# Reading an antibody interface on the molybdopterin synthase sulfur carrier subunit

The surface in question is a face of the bacterial molybdopterin synthase sulfur carrier subunit, built mostly from strands and loops. It offers a hydrophobic patch around an exposed tyrosine, with a run of acidic residues alongside. The binder is an antibody Fv. All structures and binding effects here are computed, not measured.

Target sequence: MKINLIFYAVLQETISEDPLLLEVKKDCTAEQVLELLAEKFPQAAPILKSTRLANEDEYVGKQTLLIEGAEYCLIPPVSGG

Starting Fv: VH: DVQLQESGPGLVKPSQSLSLTCTVTGYSEDKGFRLNWIRQFPGNKLEWMGYIFVEDYVRYNPSLKSRISITRDTSKNQFFLQLNSVTTEDTATYYCAIMGISGAYWGQGTLVTVSA VL: DIVLTQSPTIMSVSPGEKVTLTCSASSSIISGKVYWYQQKPGSSPKVWIYSASNLASGVPARFSGSGSGTSYSLTISSMEAEDAASYFCLQHRGHPSTFGGGTKLELK

H: and L: mark the antibody's heavy and light chains, each numbered sequentially rather than by an antibody scheme. Unprefixed residues belong to the target. The starting Fv is the first running best.

## 1. H:M99→L and H:I101→T

With H:M99→L and H:I101→T in CDR-H3, predicted binding is weaker than for the starting design. H:M99 has no stable contact, while H:I101 lies against N55, E56 and D57 and hydrogen-bonds to D57 through its backbone. The variant cannot be placed reliably, so contacts cannot explain the drop.

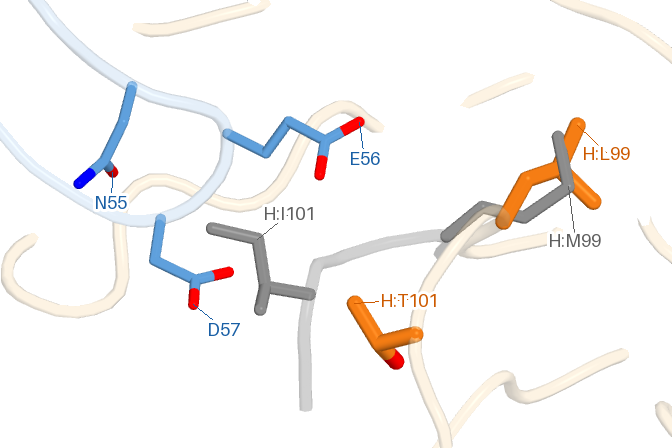
H:I101→T and H:M99→L overlaid on the earlier pose near N55, E56 and D57, with old side chains gray, new ones orange and target residues blue. Throughout, dashed lines are the polar contacts of just the one model drawn; the discussion ignores those that don't recur across predictions.

## 2. H:G32→V and H:G100→K

The model suggests that H:G32→V with H:G100→K leaves affinity far higher than before. In CDR-H1, valine keeps glycine's backbone hydrogen bond to D57 and adds contact with D57, E58 and Y59. In CDR-H3, lysine turns a glancing approach into contact with E56 and a salt bridge to D57. H:K31 also gains a salt bridge to E58.

Added packing and positive charge plausibly suit this acidic stretch, though their shares cannot be separated. Both changes enter the running best.

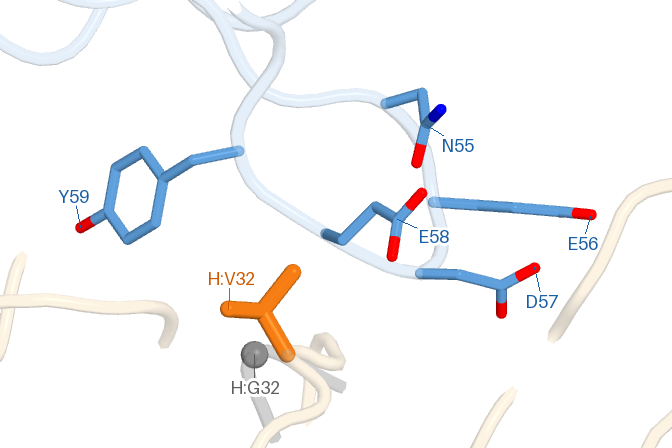
H:G32→V beside target residues N55 to Y59.

## 3. H:Y57→E, H:I101→H and L:G94→L

Grafting H:Y57→E, H:I101→H and L:G94→L onto the running best loosens its predicted grip. In CDR-H2, H:Y57 spans Y8, A9, I75 and P76 and hydrogen-bonds to the backbone of P76 and P77. Glutamate reaches only Y8 and A9, probably a poor substitute for a ring on this hydrophobic surface. H:H101 keeps a backbone bond to E56 but loses the packing there, and L:94 makes no steady contact either way.

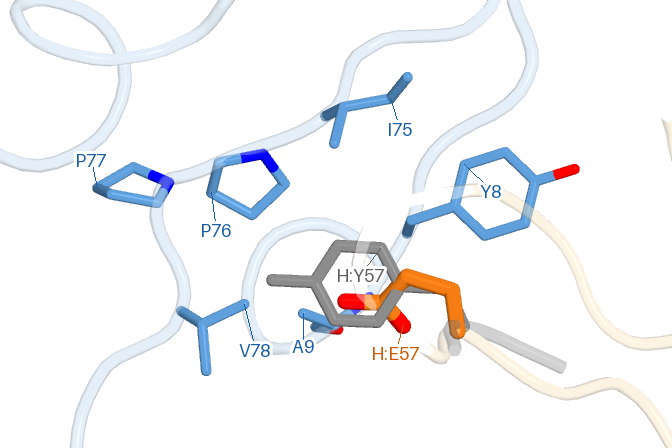
H:Y57→E with Y8, A9 and I75 to V78.

## 4. H:Y51→F and H:Y57→G

With H:Y51→F and H:Y57→G in place, modelled binding is much weaker. These changes remove the H:Y51 hydroxyl, from a residue that hydrogen-bonds to Y8, and the entire H:Y57 side chain. No dependable pose emerges, but lost support around Y8 is a reasonable guess.

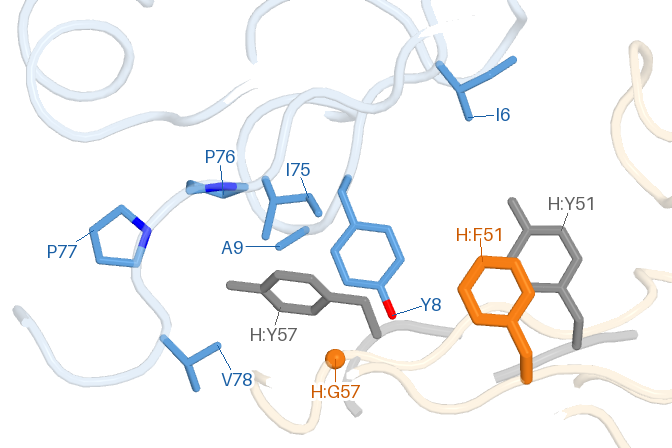
H:Y57→G and H:Y51→F near I6, Y8, A9, I75 and P76.

## 5. H:Y51→F and H:E55→R

The model puts affinity far lower with H:Y51→F and H:E55→R. Phenylalanine loses both the hydrogen bond and the packing with Y8. In CDR-H2, arginine gives up glutamate's salt bridge to R52 and extends along I75, P77 and V78, bonding to the P76 backbone. The pose shifts, and H:K31 and H:V32 lose their bonds to the acidic stretch. New local contacts apparently do not repay that disruption.

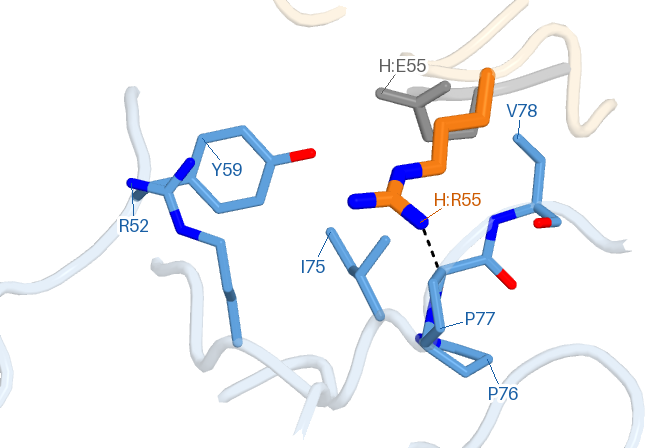
H:E55→R with R52, Y59 and I75 to V78.

## 6. H:K31→R and L:K33→Y

Adding H:K31→R and L:K33→Y is predicted to loosen the grip. Arginine keeps the positive charge but moves the salt bridge from E58 to D57. In CDR-L1, tyrosine contacts and hydrogen-bonds to N4, which lysine only grazes. Meanwhile H:R59 loses I6 and the F7 backbone, and framework H:K65 loses its salt bridge to E17, which may outweigh the gain.

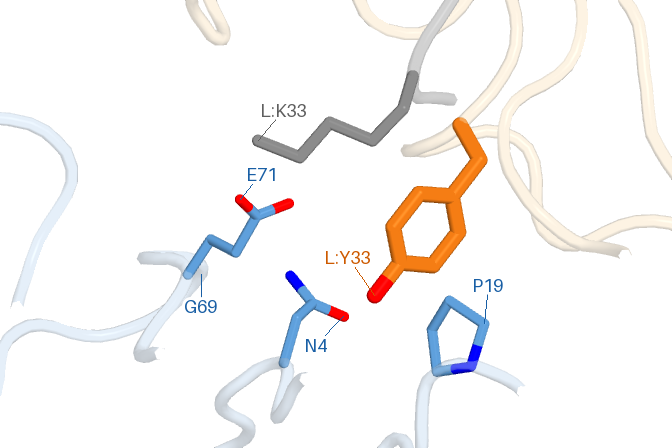
L:K33→Y near N4, P19, G69 and E71.

## 7. H:Y57→Q and L:H95→Y

With H:Y57→Q and L:H95→Y, computed binding is weaker than for the running best. Glutamine retains Y8 and P76 but loses A9, I75 and the hydrogen bonds to the target backbone. L:95, in CDR-L3, only skims the target as either residue. Since a neutral replacement at H:57 also accompanies a drop, the ring's shape probably matters.

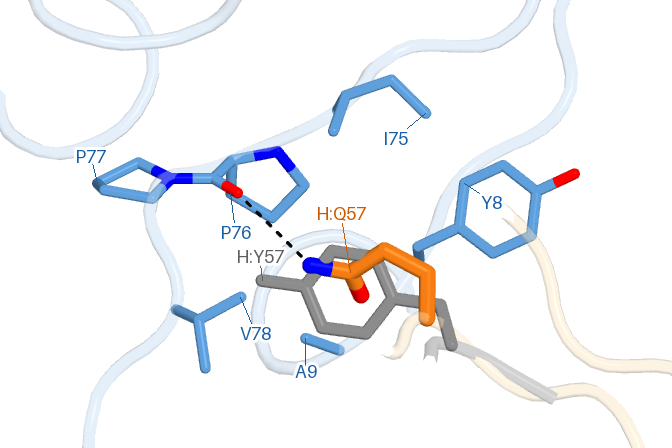
H:Y57→Q with Y8, A9, I75, P76 and P77.

## 8. H:K31→H and L:H95→Y

The model suggests that H:K31→H with L:H95→Y lowers affinity. Histidine, shorter and mostly uncharged, loses the E58 salt bridge and only brushes D57. L:Y95 stays marginal at D18, while H:R59 loses its packing against I6 and Y8. The missing charge pair is one plausible cause.

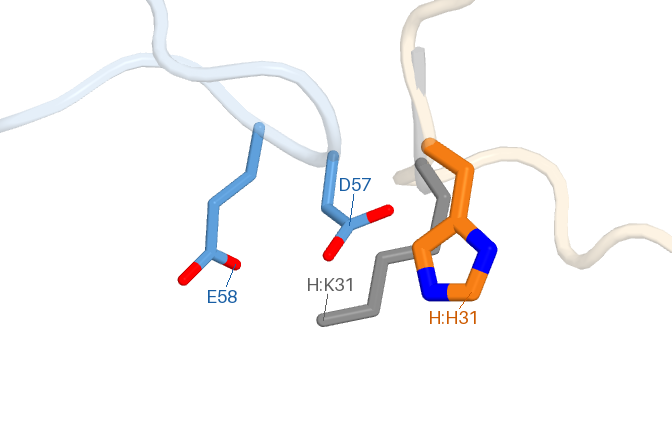
H:K31→H beside D57 and E58.

## 9. H:Y27→K, H:R34→G and L:G94→N

Grafting on H:Y27→K, H:R34→G and L:G94→N greatly loosens the modelled grip. Glycine removes the CDR-H1 salt bridge from H:R34 to E71. H:27 loses a faint contact with D57, and L:N94 gains faint ones with D18 and P19. H:K31 and H:V32 also come away from D57, so the damage seems to extend beyond the missing arginine.

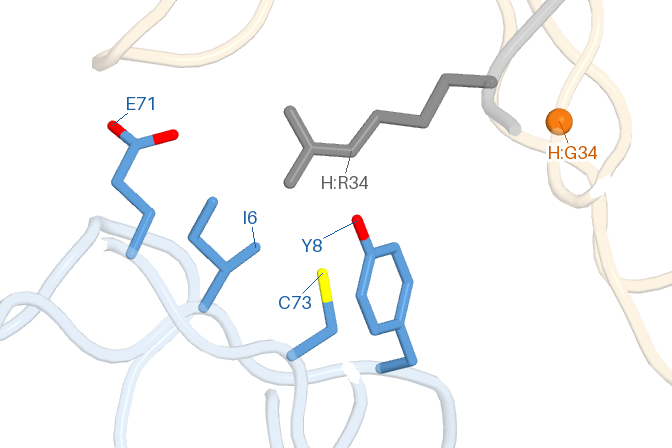
H:R34→G near I6, Y8, E71 and C73.

## 10. H:E55→H, H:I101→T and L:H92→R

With H:E55→H, H:I101→T and L:H92→R in place, predicted binding is stronger. Histidine keeps V78 but gives up the R52 salt bridge. Threonine keeps the backbone bond to E56 and replaces isoleucine's packing with a side-chain hydrogen bond. L:R92 just reaches E71, where histidine has no steady contact.

A more polar, more positive surface may suit this acidic face. Still, no change is isolated, and H:I101→T also appears in variant 1, which fares worse. All three carry forward into the new running best.

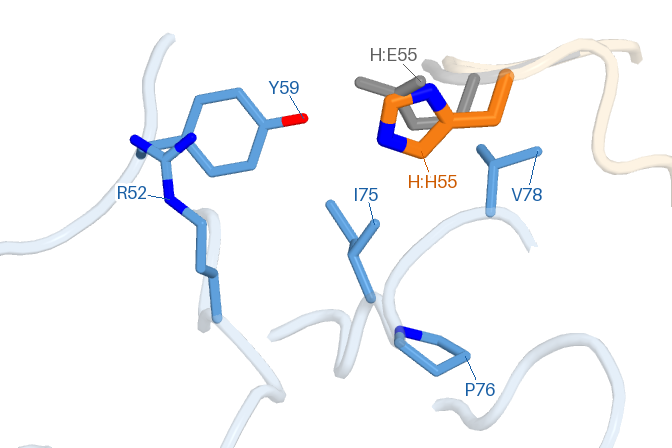
H:E55→H with R52, Y59, I75, P76 and V78.

## 11. H:K31→G, H:R59→S and L:R93→H

The model leaves affinity far lower after H:K31→G, H:R59→S and L:R93→H. In CDR-H2, H:R59 lies along I6 and Y8 and hydrogen-bonds to the backbone of F7 and E17. Serine reaches none of them. Glycine at H:31 abandons D57 and E58, and L:93 trades packing against N4 for a backbone hydrogen bond. Losing long, basic side chains at separate sites probably compounds the cost.

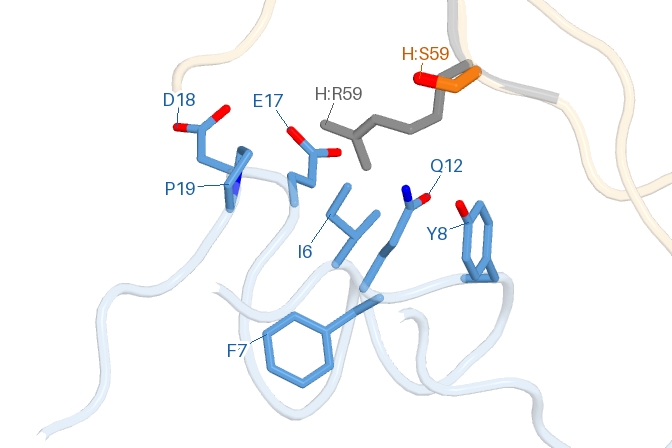
H:R59→S near I6, F7, Y8 and E17.

## 12. H:V54→P and L:S31→R

Introducing H:V54→P and L:S31→R is expected to weaken the grip sharply. H:54 moves from I75 to Y59, and L:31 from the fringe of G69 onto I67. The pose shifts, breaking the H:K31 salt bridge and H:V32's hold on D57. Proline may distort CDR-H2, although the bulky arginine could also displace the Fv.

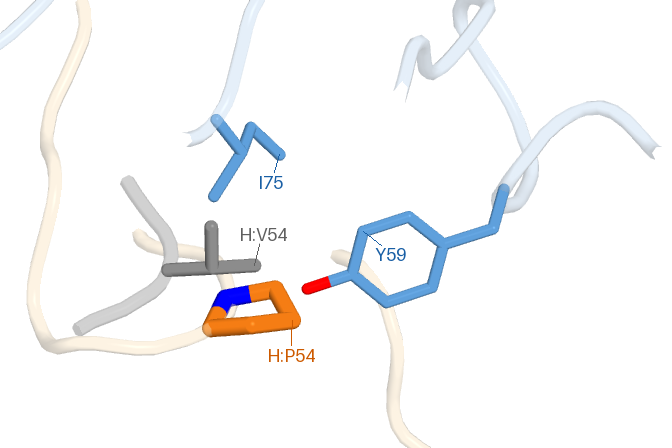
H:V54→P with Y59 and I75.

## 13. H:R59→S, H:M99→L and L:K33→F

With H:R59→S, H:M99→L and L:K33→F, modelled binding is weaker. Serine again forfeits the arginine's contacts, and the H:K65 salt bridge to E17 disappears. H:99 still has no steady partner. Phenylalanine settles against N4, where lysine merely brushes G69, but that apparently does not compensate.

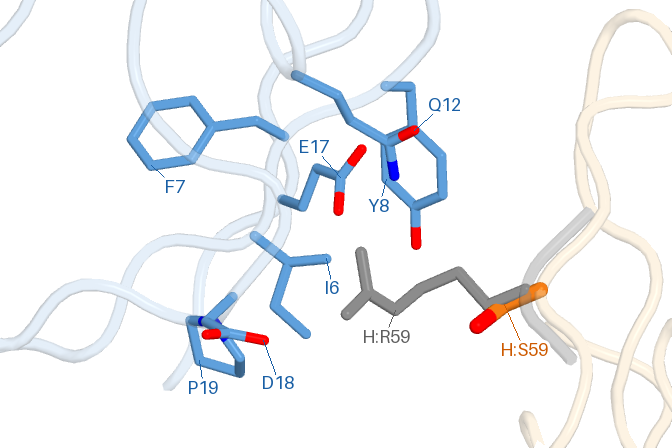
H:R59→S with I6, F7, Y8, Q12 and E17.

## 14. H:Y27→S, H:V32→L and H:Y51→F

The model suggests that H:Y27→S, H:V32→L and H:Y51→F together leave affinity much lower. Leucine keeps E58 and Y59 but loses D57, including the backbone bond. H:F51 only grazes Y8, and H:27 loses its slight touch on D57. The H:K31 and H:R34 salt bridges also go. Every H:Y51→F variant drops steeply, which implicates the hydroxyl, though the change is never tested alone.

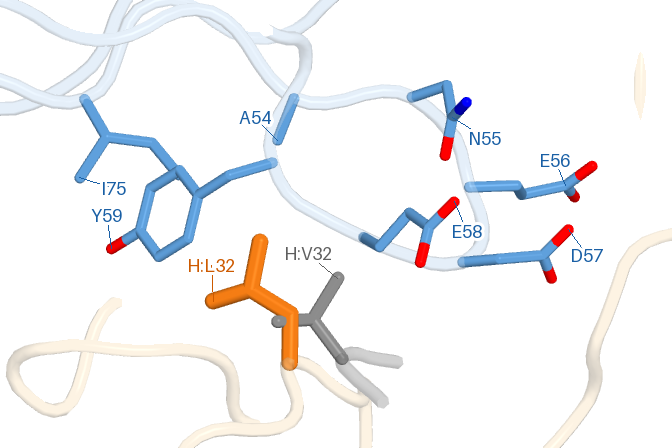
H:V32→L beside A54 to Y59 and I75.

## 15. H:F33→E and L:R93→Q

Grafting H:F33→E and L:R93→Q onto the running best loosens the computed grip. H:F33 only brushes E56, and glutamate finds no partner. L:Q93 swaps packing against N4 for a backbone hydrogen bond. H:K31, H:V32 and H:K100 all lose bonds to the acidic stretch, perhaps because the added negative charge is repelled there.

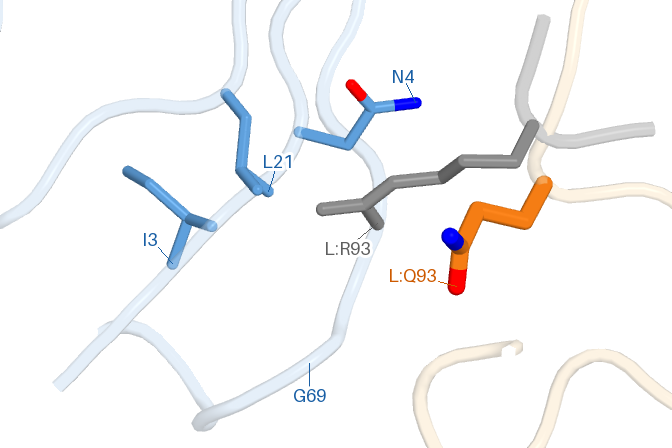
L:R93→Q near I3, N4, L21 and G69.

## 16. H:K31→G, H:R59→S and L:I29→V

With H:K31→G, H:R59→S and L:I29→V, predicted binding is far weaker. H:31 and H:59 lose all their steady contacts, H:V32 leaves D57, and L:29 has no stable contact before or after. The two heavy-chain changes also accompany the large drop in variant 11, making that pair the likely cause.

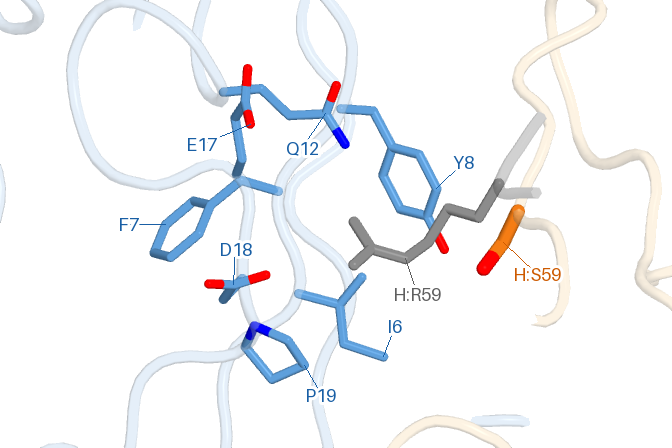
H:R59→S beside I6 to Y8 and E17 to P19.

## What this target wants from a binder

The overall best is variant 10, which combines H:G32→V, H:G100→K, H:E55→H, H:I101→T and L:H92→R. Its interface is modelled with confidence, and it is predicted to bind far better than the starting Fv.

Final Fv: VH: DVQLQESGPGLVKPSQSLSLTCTVTGYSEDKVFRLNWIRQFPGNKLEWMGYIFVHDYVRYNPSLKSRISITRDTSKNQFFLQLNSVTTEDTATYYCAIMKTSGAYWGQGTLVTVSA VL: DIVLTQSPTIMSVSPGEKVTLTCSASSSIISGKVYWYQQKPGSSPKVWIYSASNLASGVPARFSGSGSGTSYSLTISSMEAEDAASYFCLQRRGHPSTFGGGTKLELK

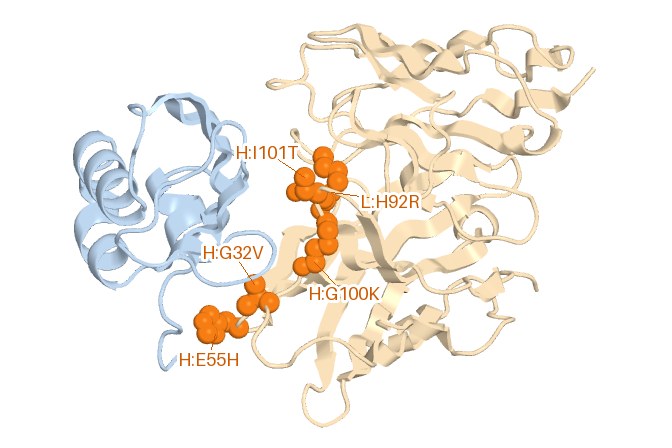
The final complex, with the target pale blue, the binder pale orange and side chains that differ from the start shown as orange spheres.

Around Y8, C73, I75 and P76, the predictions favor aromatic coverage: tyrosines at H:51 and H:57, with H:F53 and H:V54 alongside. They also favor the long H:R59, which reaches I6 and the backbone of F7 and E17.

At E56, D57 and E58, they favor lysines at H:31 and H:100, a compact valine at H:32 and, in this setting, threonine at H:101. H:R34 and H:K65 supply positive partners for E71 and E17. The light chain contributes peripheral contacts with N4, P19 and L21.

Most of this evidence comes from combined changes, but the predictions argue against removing the H:Y51 hydroxyl or H:Y57 ring, shortening the basic side chains at H:31, H:34 and H:59, or adding negative charge beside the acidic stretch. They also disfavor new contacts that come at the price of shifting CDR-H1 off D57 and E58.